# Substitutions at a nanobody's interface with a NifU domain

The target is the NIF system FeS cluster assembly NifU N-terminal domain-containing protein from Chloroflexota.

Target sequence: MYSRDVAEHFVNPRNVGTIENADGFGKASGGIRCPEDMAYVWIRVDDDRIVEITHKTLGCPVAIAASSMTCVMAENKTLEEAEGITQVLVIEALGGVPEAKADSIVAVEALRQAIADYRERGGQRSGGEV

Starting nanobody, numbered sequentially rather than by an antibody scheme: QVQLVESGGGLVQAGGSLRLSCAASGRTSSLIAMGWFRQAPGKEREFVAAIIVEDGSPYYADSVKGRFTISRDNAKNTVYLQMNSLKPEDTAVYYCAARGASEIGGIRASNWKYWGQGTQVTVSS

This is the structural model for those sequences.
Amino acid sequence: MYSRDVAEHFVNPRNVGTIENADGFGKASGGIRCPEDMAYVWIRVDDDRIVEITHKTLGCPVAIAASSMTCVMAENKTLEEAEGITQVLVIEALGGVPEAKADSIVAVEALRQAIADYRERGGQRSGGEV
Amino acid sequence: QVQLVESGGGLVQAGGSLRLSCAASGRTSSLIAMGWFRQAPGKEREFVAAIIVEDGSPYYADSVKGRFTISRDNAKNTVYLQMNSLKPEDTAVYYCAARGASEIGGIRASNWKYWGQGTQVTVSS
Repeated sequence: MYSRDVAEHFVNPRNVGTIENADGFGKASGGIRCPEDMAYVWIRVDDDRIVEITHKTLGCPVAIAASSMTCVMAENKTLEEAEGITQVLVIEALGGVPEAKADSIVAVEALRQAIADYRERGGQRSGGEV
Repeated sequence: QVQLVESGGGLVQAGGSLRLSCAASGRTSSLIAMGWFRQAPGKEREFVAAIIVEDGSPYYADSVKGRFTISRDNAKNTVYLQMNSLKPEDTAVYYCAARGASEIGGIRASNWKYWGQGTQVTVSS
């Protein structure tokens, strides 16, 4: 049996969708063991803070629930705070997951990629006039 | 490519019980969740309960927690809704619903791909 929070976040996931003209975008997969698990994350950033975050996730109940929880944890956080979100913290927030499903927590990496994407885009312009 | 057939509806007095069944057939291996919605006259179809196909974990709407129990017989691809302590406000057409991995979304009816024909539940005072 999955925990109450896994079941809730799988059946009624938060923050599902996209962001038109997002400030950052990332995606990640479950790698070799879970190649069908995919998470896509969009962020909108204002004053170094994630003011909107969404996901689309393909995968098992844990993958979907983890993407939902990752977005909840990252909402209204600074980019530095959001980068501190780890697979372990997401698992704890979900009340635990089966050990065999821990590799399905793919949204944490997708979020990190979205933040990196944002910084790369902003850094190009802010680097000055030449 | 997935068919859902409900049964078990009927007329019952308040405080009574009913058990609904939903038999799934076709390409059922693609399903990740099965559940129940209901629609009262003049209202929108609302979520009642769902079960995660993989392990049988349930999830319930607040209005039915503690009174309704969802369960699944994996061998028969059948989902059940045990409805206890029924109230007149539970009167509705109950629909079985299911979704696969590509149909990610919340508990709105539009997020669920497969539907049964519905079975009437009437709870009299």

All structures and effects on binding described here are computed predictions, not laboratory measurements.

## The CDR3 and CDR2 loops

The first candidate makes G105→F in the binder's CDR3, where glycine only grazes target V11 and P13. After this substitution, the binder is predicted to bind far more loosely. It cannot be placed reliably on the target, so the cause is uncertain, but this version of the loop may not accommodate a bulky ring. The starting design remains the parent sequence, the best so far and the base for new substitutions.

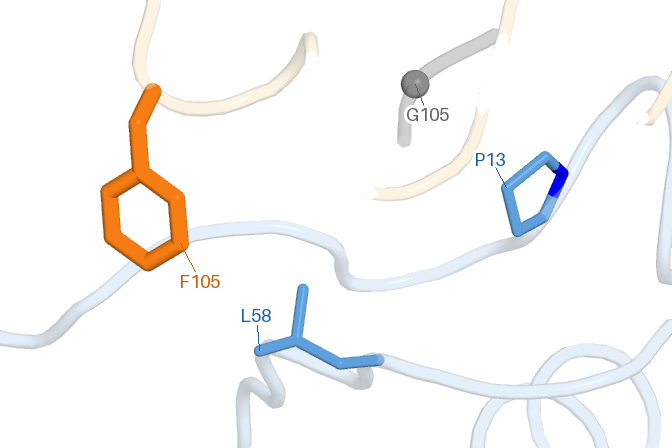
G105→F laid onto the parent's pose near target P13 and L58, with the old side chain gray, the new one orange and target residues blue. Here and below, any dashes link polar atoms that lie close in one sampled model; the discussion ignores those that don't recur across predictions.

In CDR2, E54→F + S57→Y replaces two polar residues. E54 hydrogen-bonds to target Y2, rests against P61 and forms a salt bridge with K101, while S57 touches Y2 and bonds to its backbone. As far as binding the target goes, the pair is predicted to be highly detrimental. No dependable complex emerges, perhaps because the rings sacrifice polar contacts while crowding Y2.

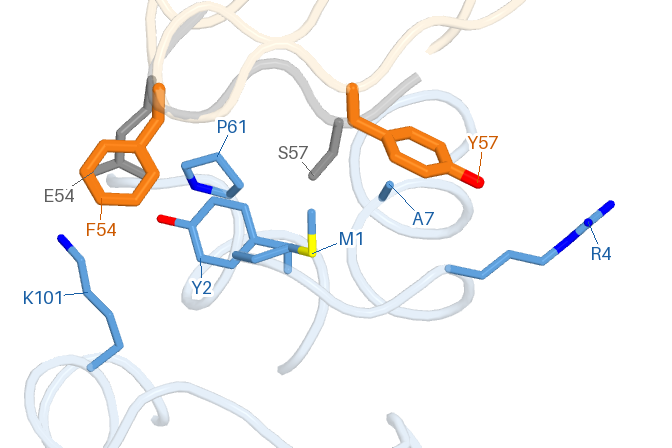
E54→F + S57→Y with target Y2, A7, P61 and K101.

## Around target F10 and V11

A33→L enlarges a CDR1 residue that scarcely reaches target F10. For this variant, we'd expect binding to be stronger than the parent's. L33 sits against both F10 and V11 on the target's helix, probably filling hydrophobic space that alanine leaves open. Binder G106 gains a backbone-to-backbone hydrogen bond with V11, although R99 loses its bonds to the target backbone and I52 leaves target P61. This candidate becomes the parent sequence.

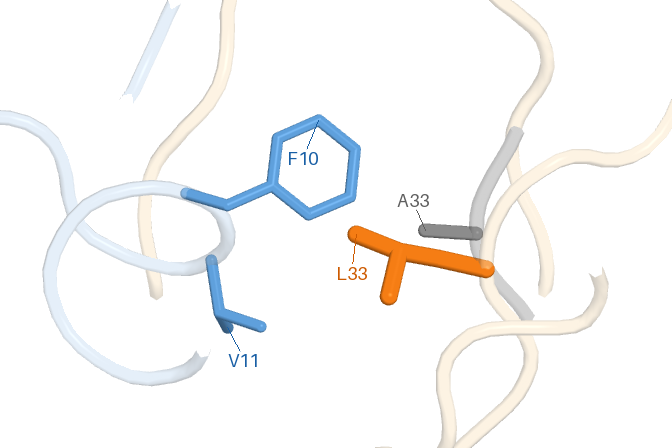
A33→L beside target F10 and V11.

Next comes I32→A + L33→F + S57→R + G106→L. In the parent, I32 touches target F10, L33 touches F10 and V11, and S57 and G106 bond to the backbone of Y2 and V11, respectively. The variant is predicted to show much weaker binding. Its placement is unresolved, and crowding near V11 is only one possible cause.

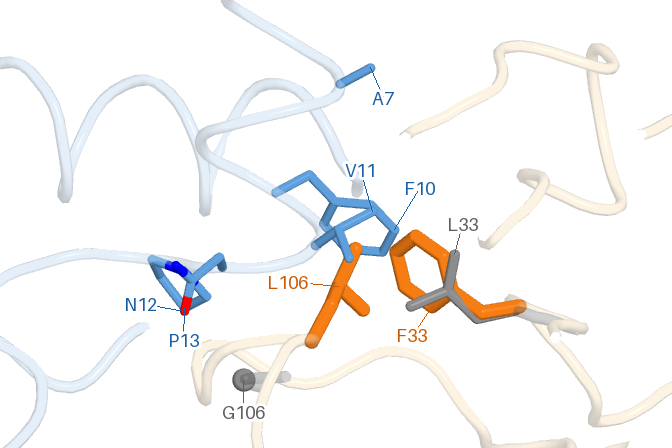
L33→F + G106→L laid onto the parent's pose, near target F10, V11 and N12.

G105→F is now made alongside L33, again replacing a glycine that brushes target V11 and P13. In the prediction, it renders the binder less potent at binding the target. The ring does reach target F10, P13 and I64, so the contacts alone do not explain the loss. Fitting it there may strain the loop.

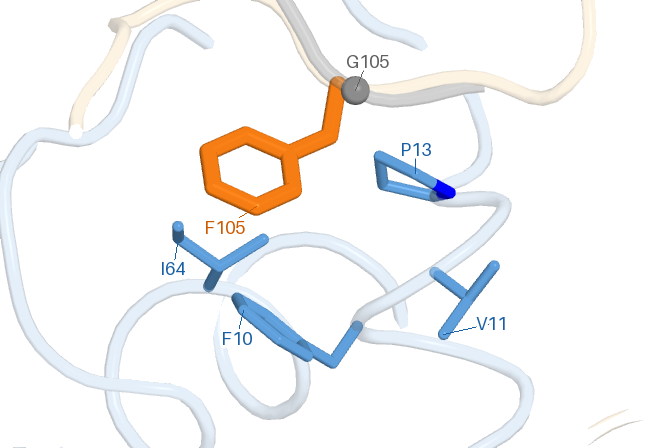
G105→F among target F10, V11, P13 and I64.

S29→F + I32→F + L33→A + E54→D spans CDR1 and CDR2. S29 has no lasting target contact, I32 and L33 share target F10, L33 also meets V11, and E54 engages Y2 and K101. The combination seems to diminish predicted affinity sharply. There is no trustworthy structure to inspect, though giving up the favorable leucine plausibly contributes.

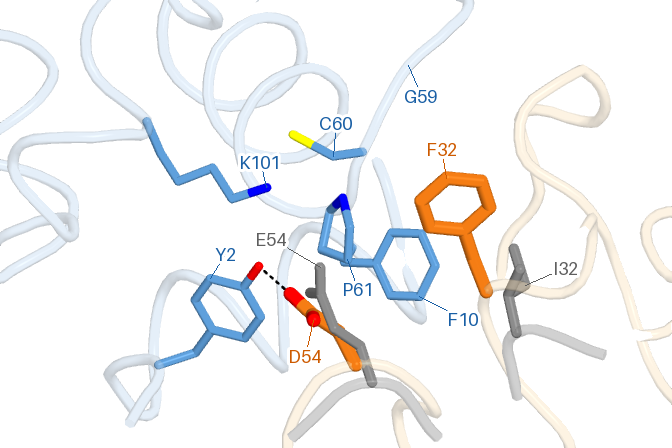
E54→D + I32→F with target Y2, F10, P61 and K101.

I32→Q + A109→G changes an isoleucine lying against target F10 and a CDR3 alanine with no steady partner. After these substitutions, the binder is predicted to bind more tightly. Q32 keeps the F10 contact and adds a hydrogen bond to the backbone of target G59, which suggests that a carbon stem with a polar tip suits this site.

The binder also shifts: I52 meets target P61, P58 meets M1 and R99 bonds to the F10 backbone, while G106 loses its bond to V11 and I107 leaves N12. Either substitution could drive this, and both enter the parent sequence.

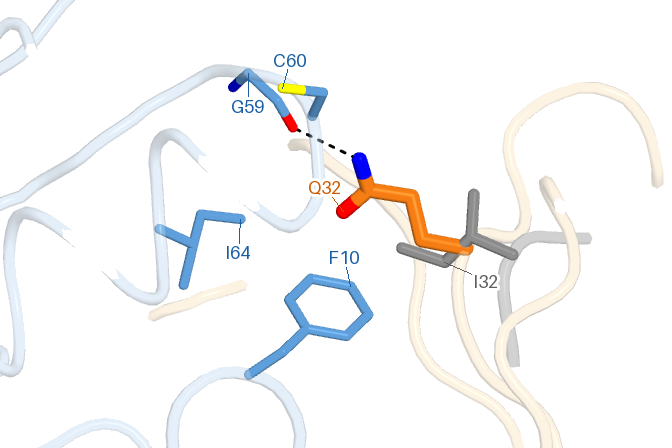
I32→Q with target F10, G59, C60 and I64.

## CDR3 position 105 and the other loops

The next candidate is E54→D + I104→L + G105→F + S110→T. E54 bonds to target Y2 and K101, I104 touches V16 and I64, G105 skims V16, and S110 has no stable contact. For binding the target, the set is predicted to be beneficial.

F105 now lies across target Y40, K56, T57 and L58, all in strands. The backbones of binder G106 and I107 bond to K56, and N111 bonds to the target's V11 backbone as R99 releases it. L104 touches target P13 and I64, while D54 holds Y2 and meets P61 without the salt bridge. The phenylalanine that was unfavorable earlier may now fit because its surroundings have changed, but no substitution can take sole credit. All four join the parent sequence.

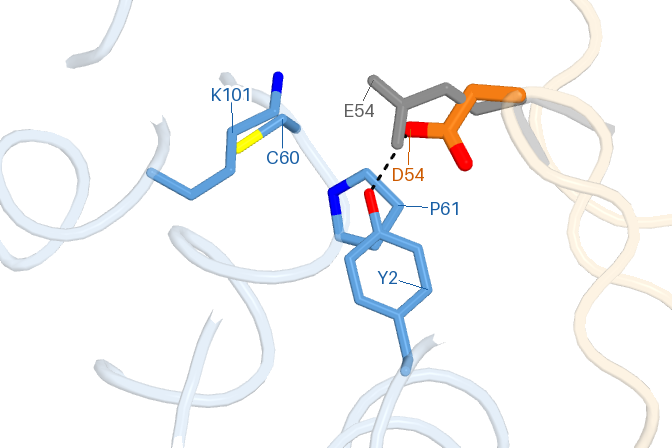
E54→D with target Y2, C60, P61 and K101.

L33→A + D54→E + S102→G + F105→G alters the contacts of L33 with target F10 and V11, D54 with Y2 and P61, and F105 with the strands. S102 only brushes target L58. We'd expect this variant to bind much more weakly than the parent sequence.

A33 no longer reaches V11, G105 hardly meets K56, and the hydrogen bonds from binder G106 and N111 disappear. E54 regains its salt bridge and W112 reaches target V11, but these apparently cannot replace the lost contacts.

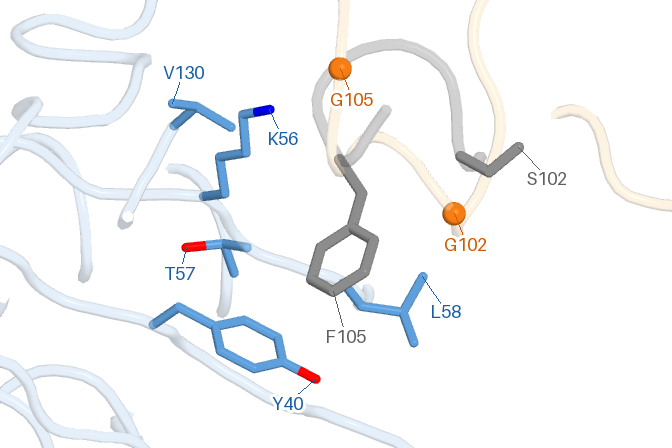
F105→G + S102→G with target Y40, K56, T57 and L58.

I52→V + D54→F + F105→Y + I107→R involves both CDR2 and CDR3. I52 nestles among target Y2, A7, F10 and P61, D54 bonds to Y2, F105 covers the strands, and the I107 backbone bonds to K56. This candidate is expected to bind far more weakly than its parent. No reliable arrangement is found, though trimming I52 and removing the D54 hydrogen bond could both matter.

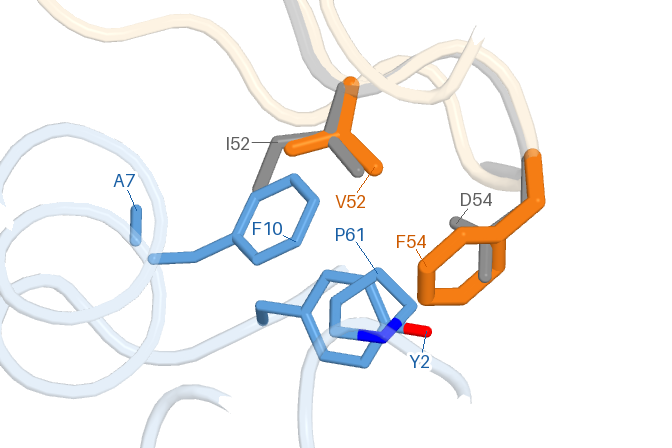
I52→V + D54→F laid onto the parent's pose, with target Y2, A7, F10 and P61.

L33→N + P58→A replaces the leucine on target F10 and V11 and the CDR2 proline on target M1. The pair is predicted to make the binder much less potent at binding. Its position on the target is uncertain, but a polar amide would plausibly be a poor match for those hydrophobic helix residues.

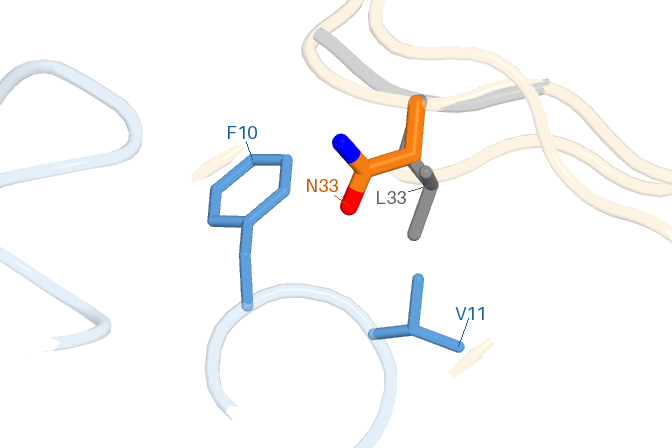
L33→N laid onto the parent's pose beside target F10 and V11.

L33→V + F105→Y shortens that same leucine and adds a hydroxyl to the ring on the target's strands. Together they seem to diminish modelled affinity greatly. V33 only just reaches F10 and V11. Y105 retains packing only with target L58 and bonds to K56 through its backbone, while binder G106 and I107 lose their K56 bonds. Both sites may demand a close fit, though their effects cannot be separated.

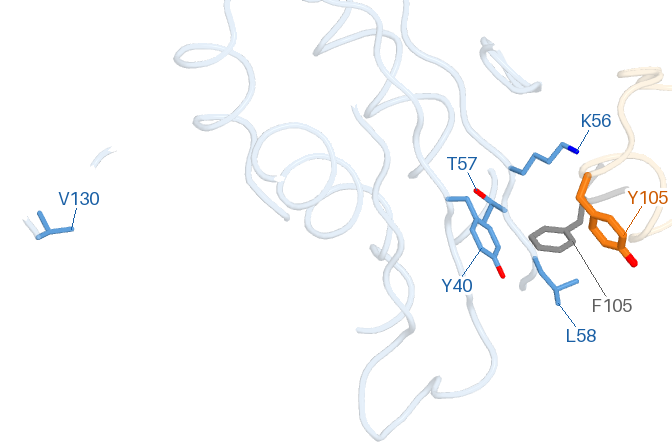
F105→Y with target Y40, K56, T57 and L58.

## The target's N-terminus and the region around G59

S57→Y alone replaces the CDR2 serine that touches target Y2 and bonds to its backbone. After this substitution, the binder is predicted to bind more loosely. Y57 touches Y2 and A7 but lacks the hydrogen bond, and binder Y59 loses its own A7 contact. These losses appear to outweigh new contacts from L104 to target V16 and from N111 to P13.

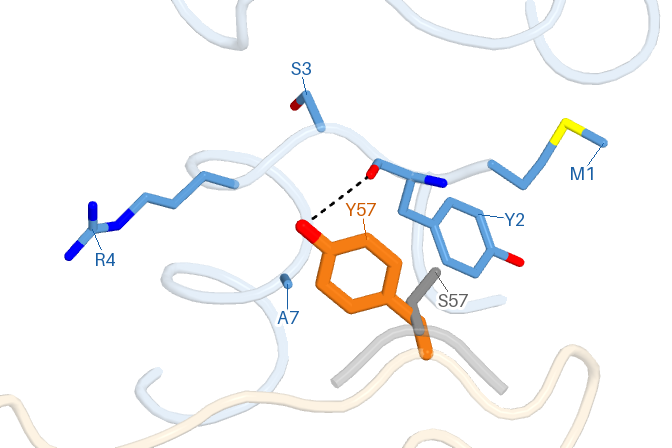
S57→Y with target M1, Y2, R4 and A7.

Q32→I + L104→I restores two starting residues. Q32 touches target F10 and bonds to G59, while L104 lies against P13 and I64. As far as binding goes, the change is predicted to be detrimental. I32 keeps F10 but cannot make the side-chain hydrogen bond, and I104 merely grazes target K56. Binder G106 and I107 also lose their K56 bonds, suggesting that side-chain branching at 104 may influence how CDR3 sits.

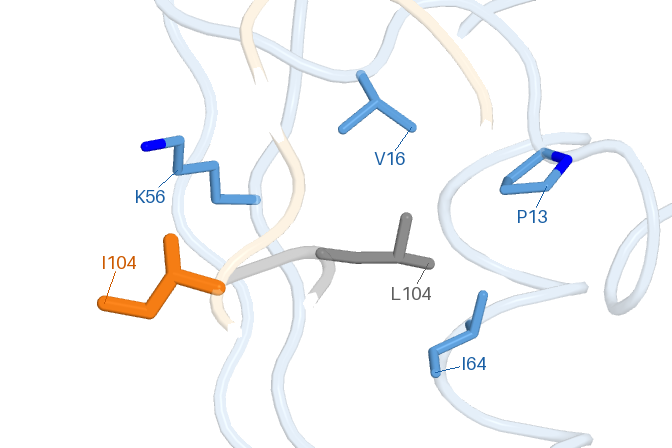
L104→I with target P13, V16, K56 and I64.

D55→I + R99→H changes residues that each touch a target aromatic and bond to its backbone: D55 in CDR2 with Y2, and R99 in CDR3 with F10. We'd expect binding far weaker than the parent's. The complex cannot be modelled with confidence, but isoleucine lacks a polar group, and histidine may lack the necessary reach.

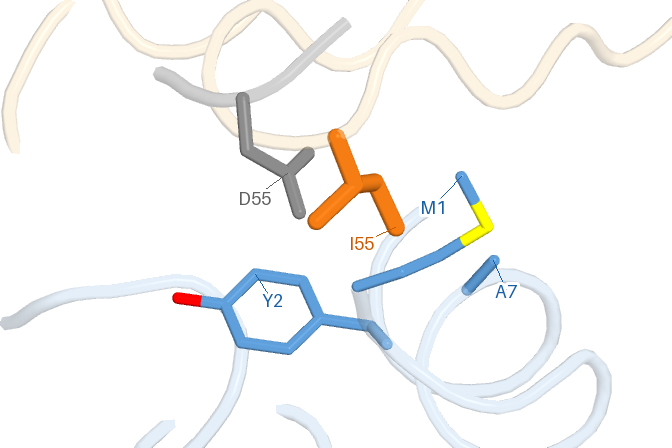
D55→I with target M1, Y2 and A7.

Q32→V + D54→I + Y59→N + A101→I spans all three loops. Q32 bonds to target G59, D54 bonds to Y2, Y59 lies along helix residues R4, A7, E8 and V11, and A101 skims L58. The variant is expected to show much weaker binding than the parent sequence. Without a dependable structure, the removal of polar groups and a broad aromatic surface is only a tentative explanation.

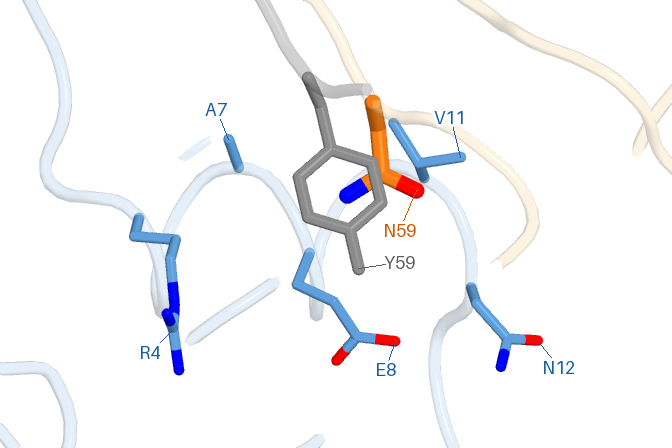
Y59→N with target R4, A7, E8 and V11.

In D55→R + A101→V + S102→A + F105→L, the original D55 bonds to the target's Y2 backbone, A101 and S102 brush L58, and F105 spans the strands. The set is predicted to render the binder far less potent at binding the target.

R55 touches target Y2 and P98 without that hydrogen bond. V101 and L105 both meet L58, and the L105 backbone bonds to K56, but Y40 is uncovered and binder G106 loses its K56 bond. Leucine may be too small to stand in for the ring, though the change at 55 could matter as much.

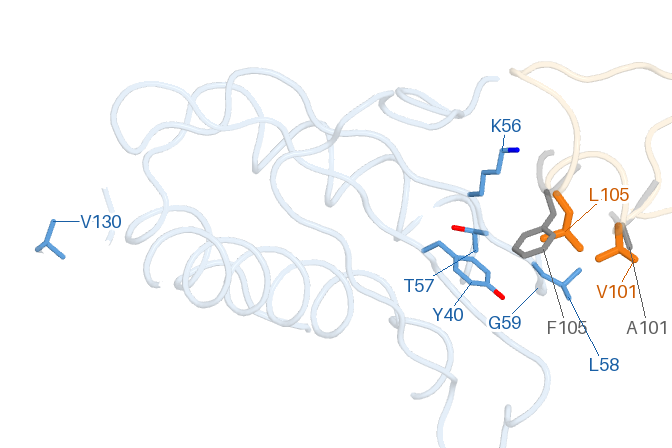
F105→L + A101→V with target Y40, K56, T57 and L58.

D54→Y + R108→W replaces the aspartate that bonds to target Y2 and touches P61, along with a CDR3 arginine that grazes K56. The pair seems to diminish predicted affinity severely. Y54 touches Y2 but loses the hydrogen bond and P61, W108 still only grazes K56, and binder Y59 leaves target R4. The added bulk apparently offers nothing in exchange.

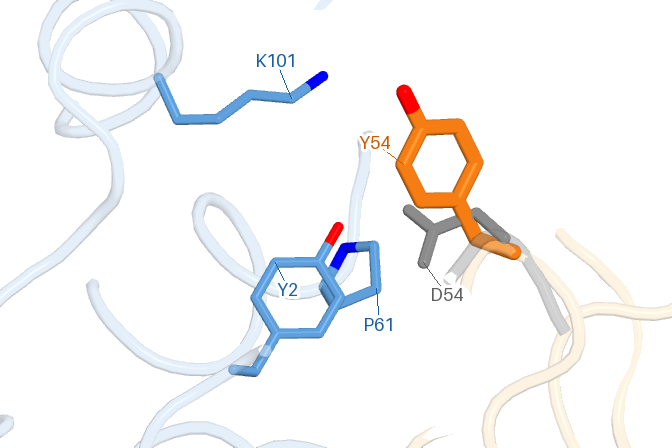
D54→Y with target Y2, P61 and K101.

## The whole interface

The best design is the eighth candidate, predicted to bind far better than the starting nanobody and modelled with a confident interface. It carries I32→Q + A33→L + E54→D + I104→L + G105→F + A109→G + S110→T.

Final sequence: QVQLVESGGGLVQAGGSLRLSCAASGRTSSLQLMGWFRQAPGKEREFVAAIIVDDGSPYYADSVKGRFTISRDNAKNTVYLQMNSLKPEDTAVYYCAARGASELFGIRGTNWKYWGQGTQVTVSS

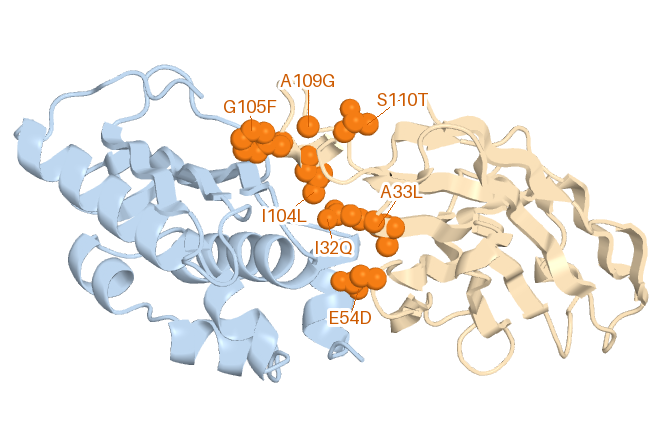
The final complex, with the target pale blue, the binder pale orange and side chains that differ from the start as orange spheres.

The predictions favor a binder that surrounds target F10 and V11 with well-fitted hydrophobic side chains: L33, F47, I52 and Y59. Leucine at 33 is the only gain shown by a single substitution. At the edge of this patch, they favor polar groups that reach the target backbone, as Q32, R99 and N111 do.

Around target Y2, the favored residues are small hydrogen-bonding ones, namely binder D54, D55 and S57, and the salt bridge to target K101 appears dispensable. In CDR3, the favored arrangement puts L104 against target P13 and I64, F105 across the strands, and the loop backbone within bonding distance of K56. F105 belongs with its accompanying substitutions, since alone it lowers predicted binding in both earlier settings.

The predictions argue against large or nonpolar replacements around target Y2, against smaller, polar or aromatic residues at binder position 33, and against exchanging F105 once it is seated. Most of these cautions come from combined substitutions, so they apply less firmly to any one position.